# Side-chain substitutions in a nanobody designed against Ribonuclease HII

The target is the RNase H type-2 domain of Ribonuclease HII from *Clostridium botulinum*.

Target sequence: YLIAGVDEVGRGPLAGPIVAAAVVLDLNVEEMQRIFNIKDSKKLSEKKREELDIIIREKAISYNIALVDNKTIDERGISWSNNEVLKRAVEGLKVKPDLVLSDGYAVKNLNIRNEFIIKGDSKSISIASSSIIAKVYRDNMMKEYSKGLNMYGFNHNAGYGTEEHVQAIKKYGPSKIHRMSFLTNIL

Starting nanobody, numbered sequentially along the chain: QLQLVESGGGLVQAGGSLRLSCTASGSTDRMGWFRQGPGKEREFVAYIDWDGGITYYADSVKGRFTISRDNAKNTLYLQMNSLKSEDTAVYYCAAPSDDDSLLLDVWGKGTRVTVSS

Backbone model:
């Protein structure tokens, strides 16, 4: 009986994609808790999160990462994109789970049994593991963008609407990776 | 290789209108306008996606300026209404050097707009 966790990161930023990861683990809760304490998953340092990302990807039976880019978010909306990225993360798993656990709400139109867990990233090791993988992946993407787009602060704000980021958009205009639909509603 | 040529600048009285044009030597997926006033840093004015449906404006020009484009002519426009003395600047058209460029990194030489009081 195989259980996958799925979680997304990047719903709120003004720039970059929304990213999701799905992870299939063949460990009981006690075995996974020896790897990391789920209650502390939200307080992880960047370095610790990167270390756990490697461990989780090594221990997983299967994992998959999916993204929906800023252009699609502008065309289809954030709610559709959020569901779509979660669906893509699950459907791309090479090893198919019997059950998918999602954080806070169900994944619509999924052909696999799905149950959601309120605050699932604090209660499910599978969801917490997916959250870690997704965040490390997305943060690294935003750091790469920062090499060519150093004026927006992506290397530390990951595209979120900090005062620095908003002022840079006002001064320099949006870049190719900005979510234009978010700019008309937030600024 | 992409070249941008601005035109339509000139002297205009405050409250008046002026339309700037920018002809591109080829098609491009995004375009924008920037300006540099006397003794000031260059600043963003307006942006348009090549789809034509998405625009973004600096706060200082919102409601007064309209960016548009004619893709058949590879031409970008800036309609400037209710002009103020603060709008006096050299206006630059900008576009990406290729579709993979993250910024508008190709620039025209600019066209001067002077708004007299």
């Amino acid at each position: 009986y195989l259980i996958a966790g799925v979680d997304e990161v990047g719903r709120g930023p003004l720039a970059g994609p929304i990213v999701a990861a799905a992870v299939v683990l063949d460990l009981n809760v006690e075995e996974m808790q020896r790897i990391f304490n789920i209650k502390d998953s939200k307080k992880l340092s960047e370095k610790k999160r990167e270390e756990l990302d490697i461990i989780i990807r090594e221990k997983a039976i299967s994992y998959n990462i999916a993204l929906v880019d800023n252009k699609t978010i502008d065309e289809r909306g954030i709610s559709w994109s959020n569901n779509e990225v979660l669906k893509r993360a699950v459907e791309g798993l090479k090893v198919k789970p019997d059950l998918v656990l999602s954080d806070g709400y169900a994944v619509k139109n999924l052909n696999i049994r799905n149950e959601f867990i309120i605050k699932g990233d604090s209660k499910s090791i599978s969801i917490a593991s997916s959250s870690i993988i997704a965040k490390v992946y997305r943060d690294n993407m935003m750091k790469e963008y920062s090499k060519g787009l150093n004026m927006y602060g992506f290397n530390h704000n990951a595209g979120y609407g900090t005062e620095e980021h908003v002022q840079a958009i006002k001064k320099y205009g949006p870049s190719k990776i900005h979510r234009m639909s978010f700019l008309t509603n937030i600024l | 290789q992409l070249q941008l040529v601005e035109s339509g600048g000139g002297l205009v009285q405050a409250g008046g209108s002026l339309r700037l044009s920018c002809t591109a030597s080829g098609s491009t997926d995004r375009m924008g306008w920037f300006r540099q006033g006397p003794g000031k840093e260059r600043e963003f004015v307006a942006y348009i996606d090549w789809d034509g449906g998405i625009t973004y404006y600096a706060d200082s020009v919102k409601g007064r300026f309209t960016i548009s484009r004619d893709n058949a002519k590879n031409t970008l426009y800036l309609q400037m209404n209710s002009l103020k003395s603060e709008d006096t600047a050299v206006y630059y058209c900008a576009a990406p050097s290729d579709d993979d460029s993250l910024l508008l990194d190709v620039w025209g030489k600019g066209t001067r707009v002077t708004v007299s009081s």

All structures and binding effects described here are computed, not measured.

## Trial 1: D100W

The starting nanobody is the template, the design each variant has to beat. Its Asp100 only grazes target Lys176. Predicted binding for D100W shows a loss relative to the template. Tryptophan also just grazes the lysine, so its large ring may find little surface to bury against.

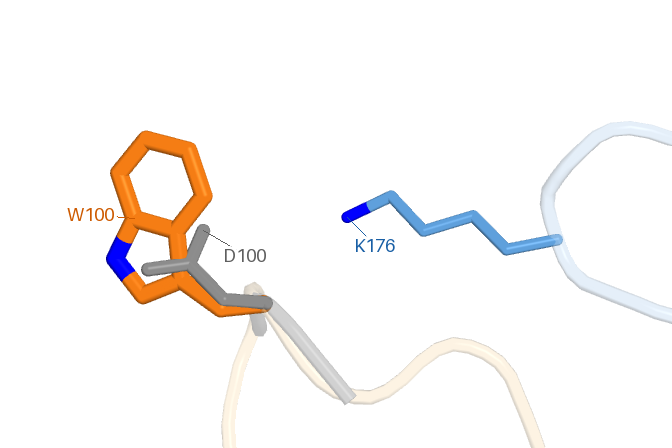
D100W near target Lys176, with the old side chain in gray, the new one in orange and the target in blue. Here and below, any dashes link polar atoms that lie close in one sampled model; a bond that most other predictions lack is treated as absent in the text.

## Trial 2: D51T

Binder Asp51 lies near target Glu75, another negative charge. Upon D51T, the complex is predicted to form about as readily, and the template stays. Threonine finds no stable partner. Binder Trp50 gains a hydrogen bond to target Glu75, but binder Glu41 loses its salt bridge to target Lys171, so gains and losses may cancel.

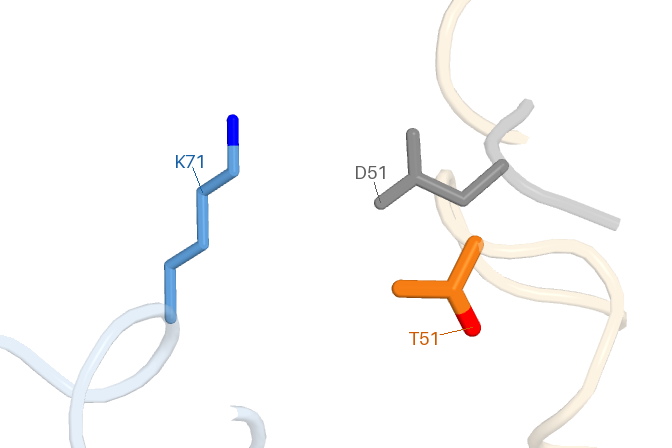
D51T, shown with target Lys71.

## Trial 3: Y56W

Binder Tyr56 rests against target Ile169, Pro174, Leu183 and Leu187. The Y56W mutant is expected to bind less avidly than the template. Tryptophan reaches target Met180, Thr184 and Asn185 but leaves Leu187. Although it touches more surface, the larger ring may fit this hydrophobic patch less well.

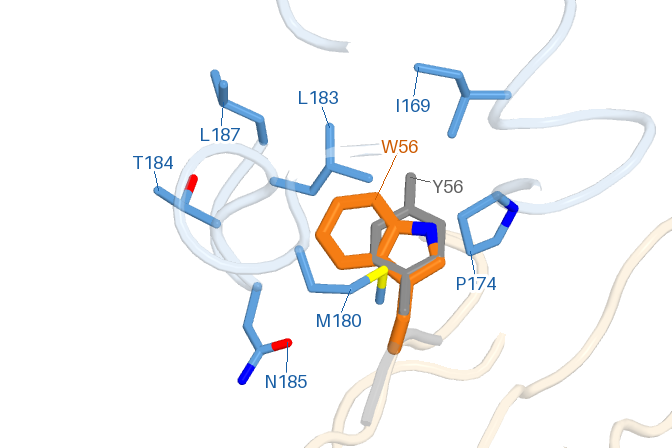
Y56W among target Ile169, Pro174, Met180, Leu183, Thr184, Asn185 and Leu187.

## Trial 4: D99Y

Binder Asp99 makes a backbone hydrogen bond to target Lys176. The modelled grip of D99Y neither tightens nor loosens, so aspartate stays. The bond survives, as one would expect of a main-chain interaction.

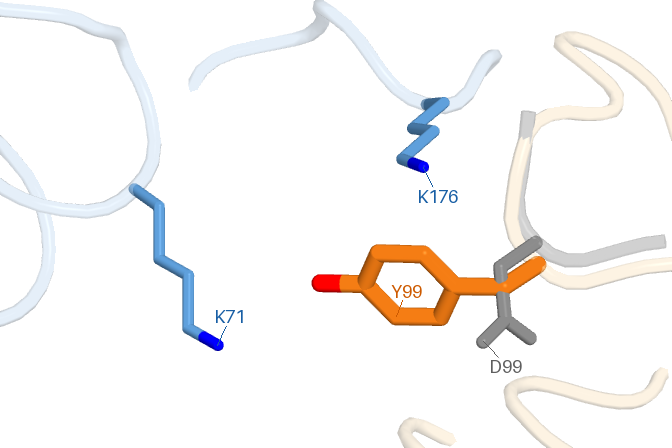
D99Y, shown with target Lys71 and Lys176.

## Trial 5: L103W

Binder Leu103 nestles against target Leu149 and Met151. For L103W, computed binding shows a large loss relative to the template. The tryptophan cannot be placed reliably, so its contacts are unknown and crowding is only a guess.

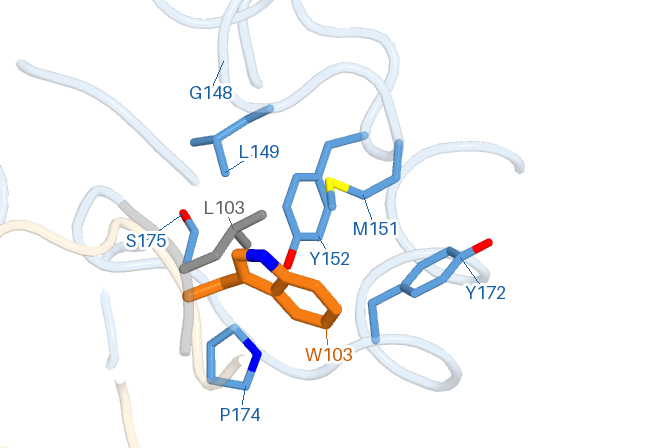
L103W, with target residues including Leu149, Met151 and Tyr172.

## Trial 6: L103I

The same leucine, beside target Leu149 and Met151, now becomes its isomer. Upon L103I, the complex is predicted to form less readily. Isoleucine's placement is also uncertain, leaving no contacts to explain the result. Since the two residues are equal in size, shape may matter here.

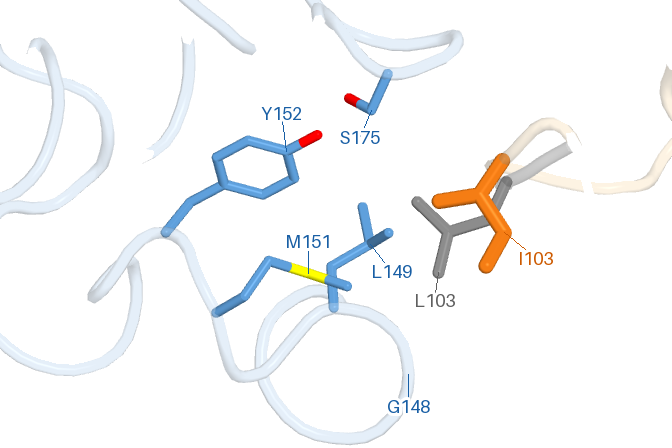
L103I, with target residues including Leu149, Met151 and Ser175.

## Trial 7: D99Q

Glutamine replaces binder Asp99, whose backbone bonds to target Lys176. The D99Q mutant is expected to bind much as the template does and is not kept. The hydrogen bond again persists, suggesting that this side chain and its charge contribute little.

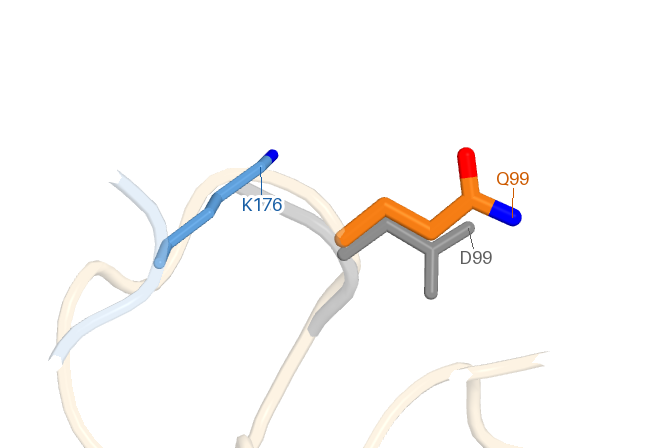
D99Q beside target Lys176.

## Trial 8: D51S

Serine removes the charge of binder Asp51 near target Glu75. The predicted grip of D51S is essentially unchanged, and the template stays. Like threonine, serine makes no lasting contact, and the salt bridge from binder Glu41 to target Lys171 disappears. Relieving the repulsion seems to bring no net benefit.

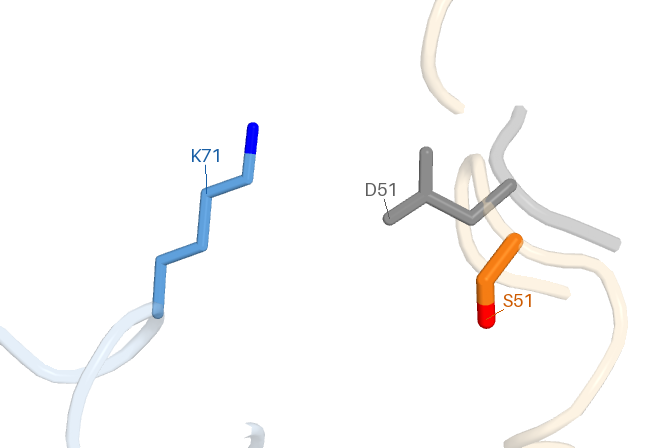
D51S, shown with target Lys71.

## Trial 9: D100Y

Binder Asp100, in glancing contact with target Lys176, becomes tyrosine. Computed binding for D100Y is on a par with the template, which remains in place. The ring scarcely meets the lysine. Tyrosine is tolerated where tryptophan is not, a difference the contacts do not explain.

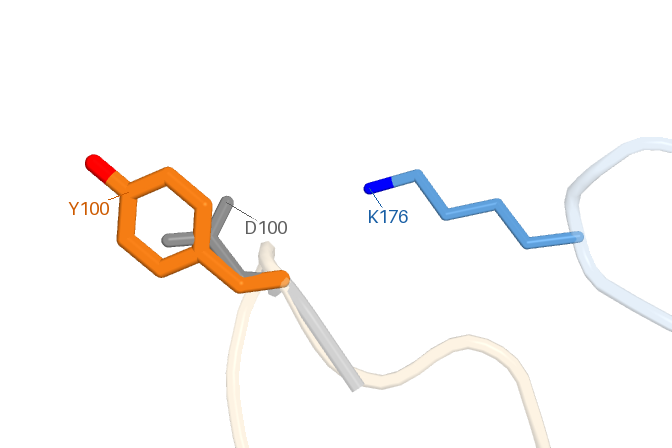
D100Y near target Lys176.

## Trial 10: Y56L

Leucine replaces binder Tyr56 on the patch formed by target Ile169, Pro174, Leu183 and Leu187. Upon Y56L, the complex is predicted to form more readily, and this variant becomes the template.

Leucine trades target Ile169 for Thr184 and keeps the other partners, so an aliphatic side chain appears to suit this largely nonpolar surface. Changes elsewhere may also help: binder Asp59 gains a backbone hydrogen bond with target Leu187, and binder Asp100 forms a salt bridge with target Lys176.

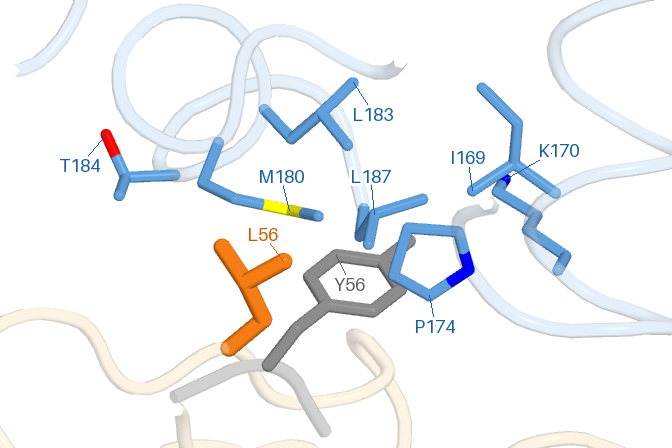
Y56L among target residues including Ile169, Pro174, Leu183, Thr184 and Leu187.

## Trial 11: S101Y

Binder Ser101 only brushes target Lys176. The S101Y mutant is expected to bind far less avidly than the template. Tyrosine's contact is just as marginal, which leaves the drop unexplained. Perhaps the loop needs a small residue here to position the neighboring binder Leu102 and Leu103.

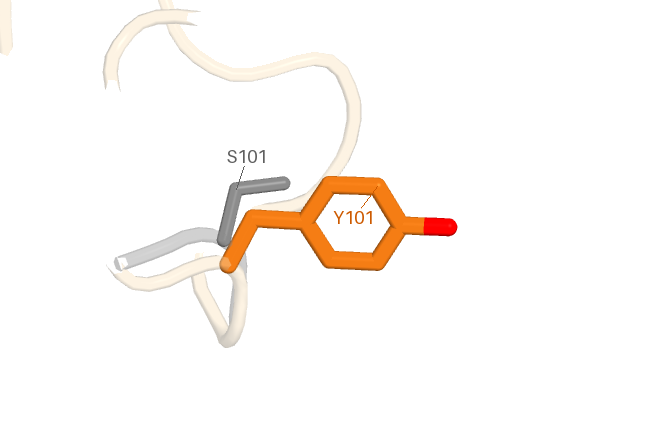
S101Y, with no target residue close enough to be drawn.

## Trial 12: I54Y

Binder Ile54 lies against target Asp74 and Met180. The modelled grip of I54Y tightens, and the template now carries both Tyr54 and Leu56.

Tyrosine keeps those partners, adds target Ser181 and forms a hydrogen bond to the backbone of target Asp74. A broad ring with a polar tip plausibly suits this mix of polar and nonpolar groups. The gain comes even though binder Asp59 loses its backbone bond with target Leu187.

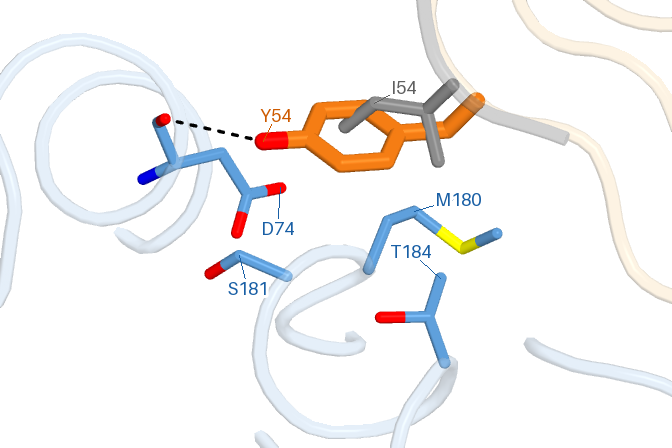
I54Y beside target Asp74, Met180, Ser181 and Thr184.

## Trial 13: Y47R

Binder Tyr47 covers target Pro174 and Met180. For Y47R, predicted binding falls far below the template's. Arginine touches both residues and adds a hydrogen bond to the proline's backbone. However, binder Tyr54 loses its hydrogen bond to target Asp74, and binder Asp59 its salt bridge to target Lys170. Placing a charge against nonpolar side chains probably costs more than the new bond returns.

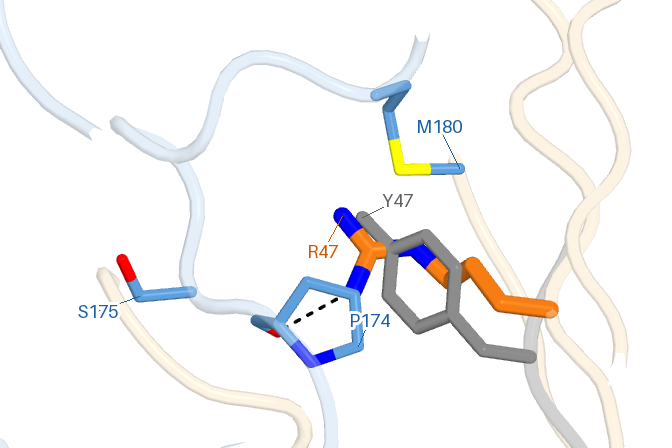
Y47R beside target Pro174, Ser175 and Met180.

## Trial 14: L56Y

Binder Leu56, touching target Pro174, Leu183 and Leu187, reverts to tyrosine. Upon L56Y, the complex is predicted to form slightly more readily, making this the new template.

The ring regains target Ile169 and gives up Leu183. Leucine is favored when binder position 54 holds isoleucine, yet tyrosine edges ahead alongside Tyr54. These nearby positions may influence each other, though the margin here is small.

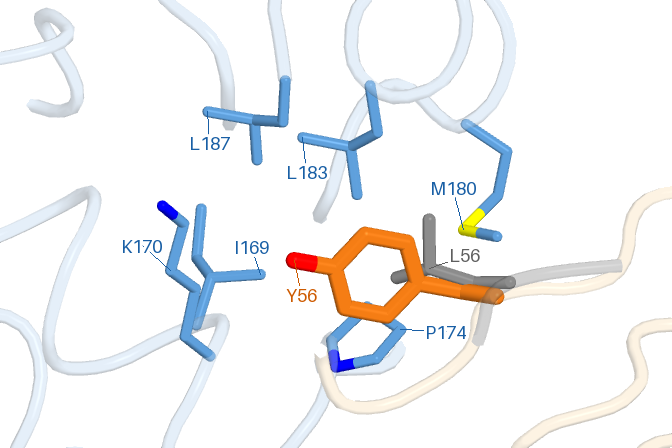
L56Y among target residues including Ile169, Pro174, Leu183 and Leu187.

## Trial 15: Y54S

Binder Tyr54 spans target Asp74, Met180 and Ser181. The Y54S mutant is expected to bind far less avidly than the template. Serine reaches only the methionine, and the salt bridge from binder Asp59 to target Lys170 is lost. A hydroxyl alone apparently cannot replace the ring's reach and packing surface.

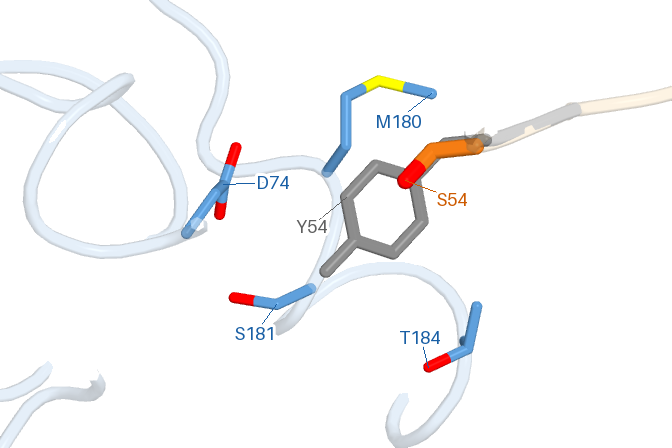
Y54S beside target Asp74, Met180, Ser181 and Thr184.

## Trial 16: D100L

In the current template, binder Asp100 forms a salt bridge with target Lys176. The predicted grip of D100L neither tightens nor loosens, so aspartate stays. Leucine merely skims the lysine, while binder Asp49 gains a salt bridge with target Lys71. Either that compensates, or the original bridge is worth little.

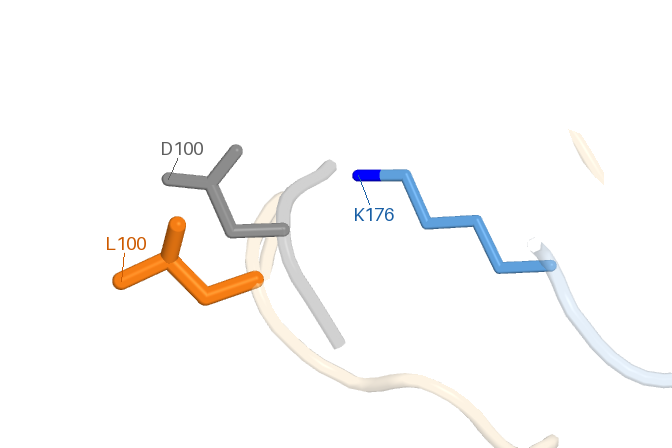
D100L near target Lys176.

## Trial 17: L102W

Binder Leu102 sits against target Tyr145, Leu149 and Lys176, and shares a backbone hydrogen bond with that lysine. Computed binding for L102W shows a large loss relative to the template.

Tryptophan keeps the bond but trades packing against target Lys176 for Gly148. Farther away, binder Tyr56 loses touch with target Pro174 and Leu187, suggesting that the bulky ring shifts how the nanobody sits.

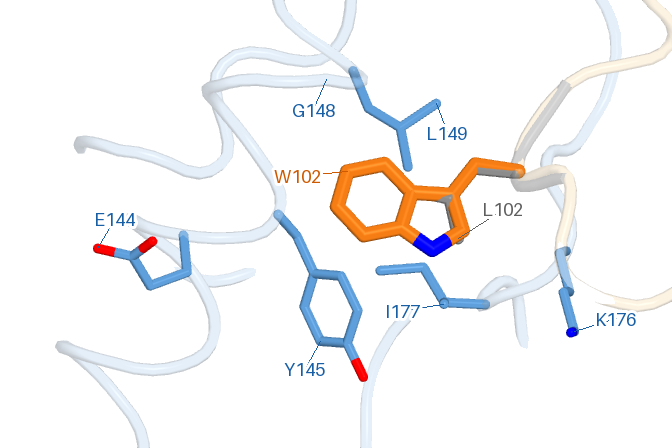
L102W among target residues including Tyr145, Gly148, Leu149 and Lys176.

## Trial 18: L103Y

Tyrosine replaces binder Leu103 beside target Leu149 and Met151. Upon L103Y, the complex is predicted to form about as readily, and leucine stays. The ring keeps target Met151 and exchanges Leu149 for Tyr172, also forming a hydrogen bond to that residue's backbone. The trade seems even, so this position can accept some extra bulk.

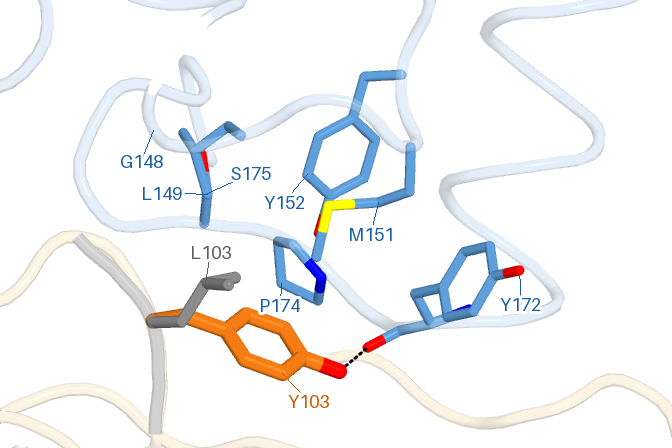
L103Y among target residues including Leu149, Met151 and Tyr172.

## The best design

The best design is the template from trial 14. Because position 56 returns to tyrosine, it differs from the start only by I54Y. Its predicted binding is far better than the starting nanobody's, with moderate confidence in the modelled interface.

Final sequence: QLQLVESGGGLVQAGGSLRLSCTASGSTDRMGWFRQGPGKEREFVAYIDWDGGYTYYADSVKGRFTISRDNAKNTLYLQMNSLKSEDTAVYYCAAPSDDDSLLLDVWGKGTRVTVSS

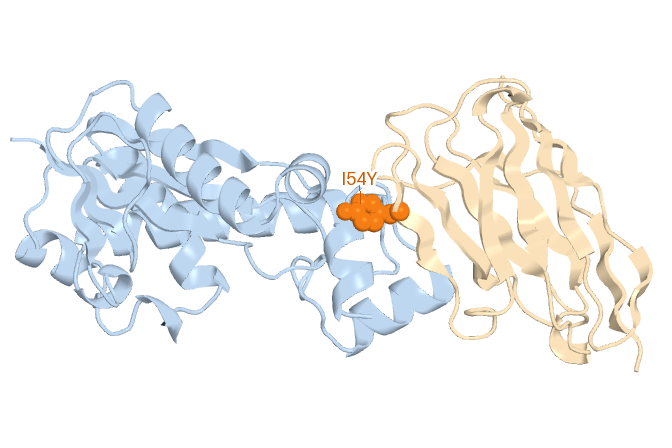
The whole final complex, with the target in pale blue, the binder in pale orange and the I54Y side chain as orange spheres.

## What this target wants from a binder

The predictions favor aromatic and hydrophobic side chains over the surface around target Pro174 and Met180. At binder position 54, tyrosine is the best residue tried, reaching across target Asp74, Met180 and Ser181. Binder Tyr47 is worth keeping, and position 56 takes tyrosine or leucine, with a slight preference for tyrosine alongside Tyr54. Binder Phe44 also contacts this surface, and binder Glu41 and Asp59 pair with target Lys171 and Lys170, though these positions are untested.

Around target Leu149, the predictions favor binder Leu102, leucine or tyrosine at 103, and the small Ser101 just before them. Binder positions 51, 99 and 100 tolerate several uncharged replacements without any predicted gain.

The substitutions to avoid, by these predictions, are tryptophan at binder positions 56, 100, 102 and 103, arginine at 47, serine at 54, tyrosine at 101 and isoleucine at 103. Across this interface, a side chain's fit appears to matter more than its size alone.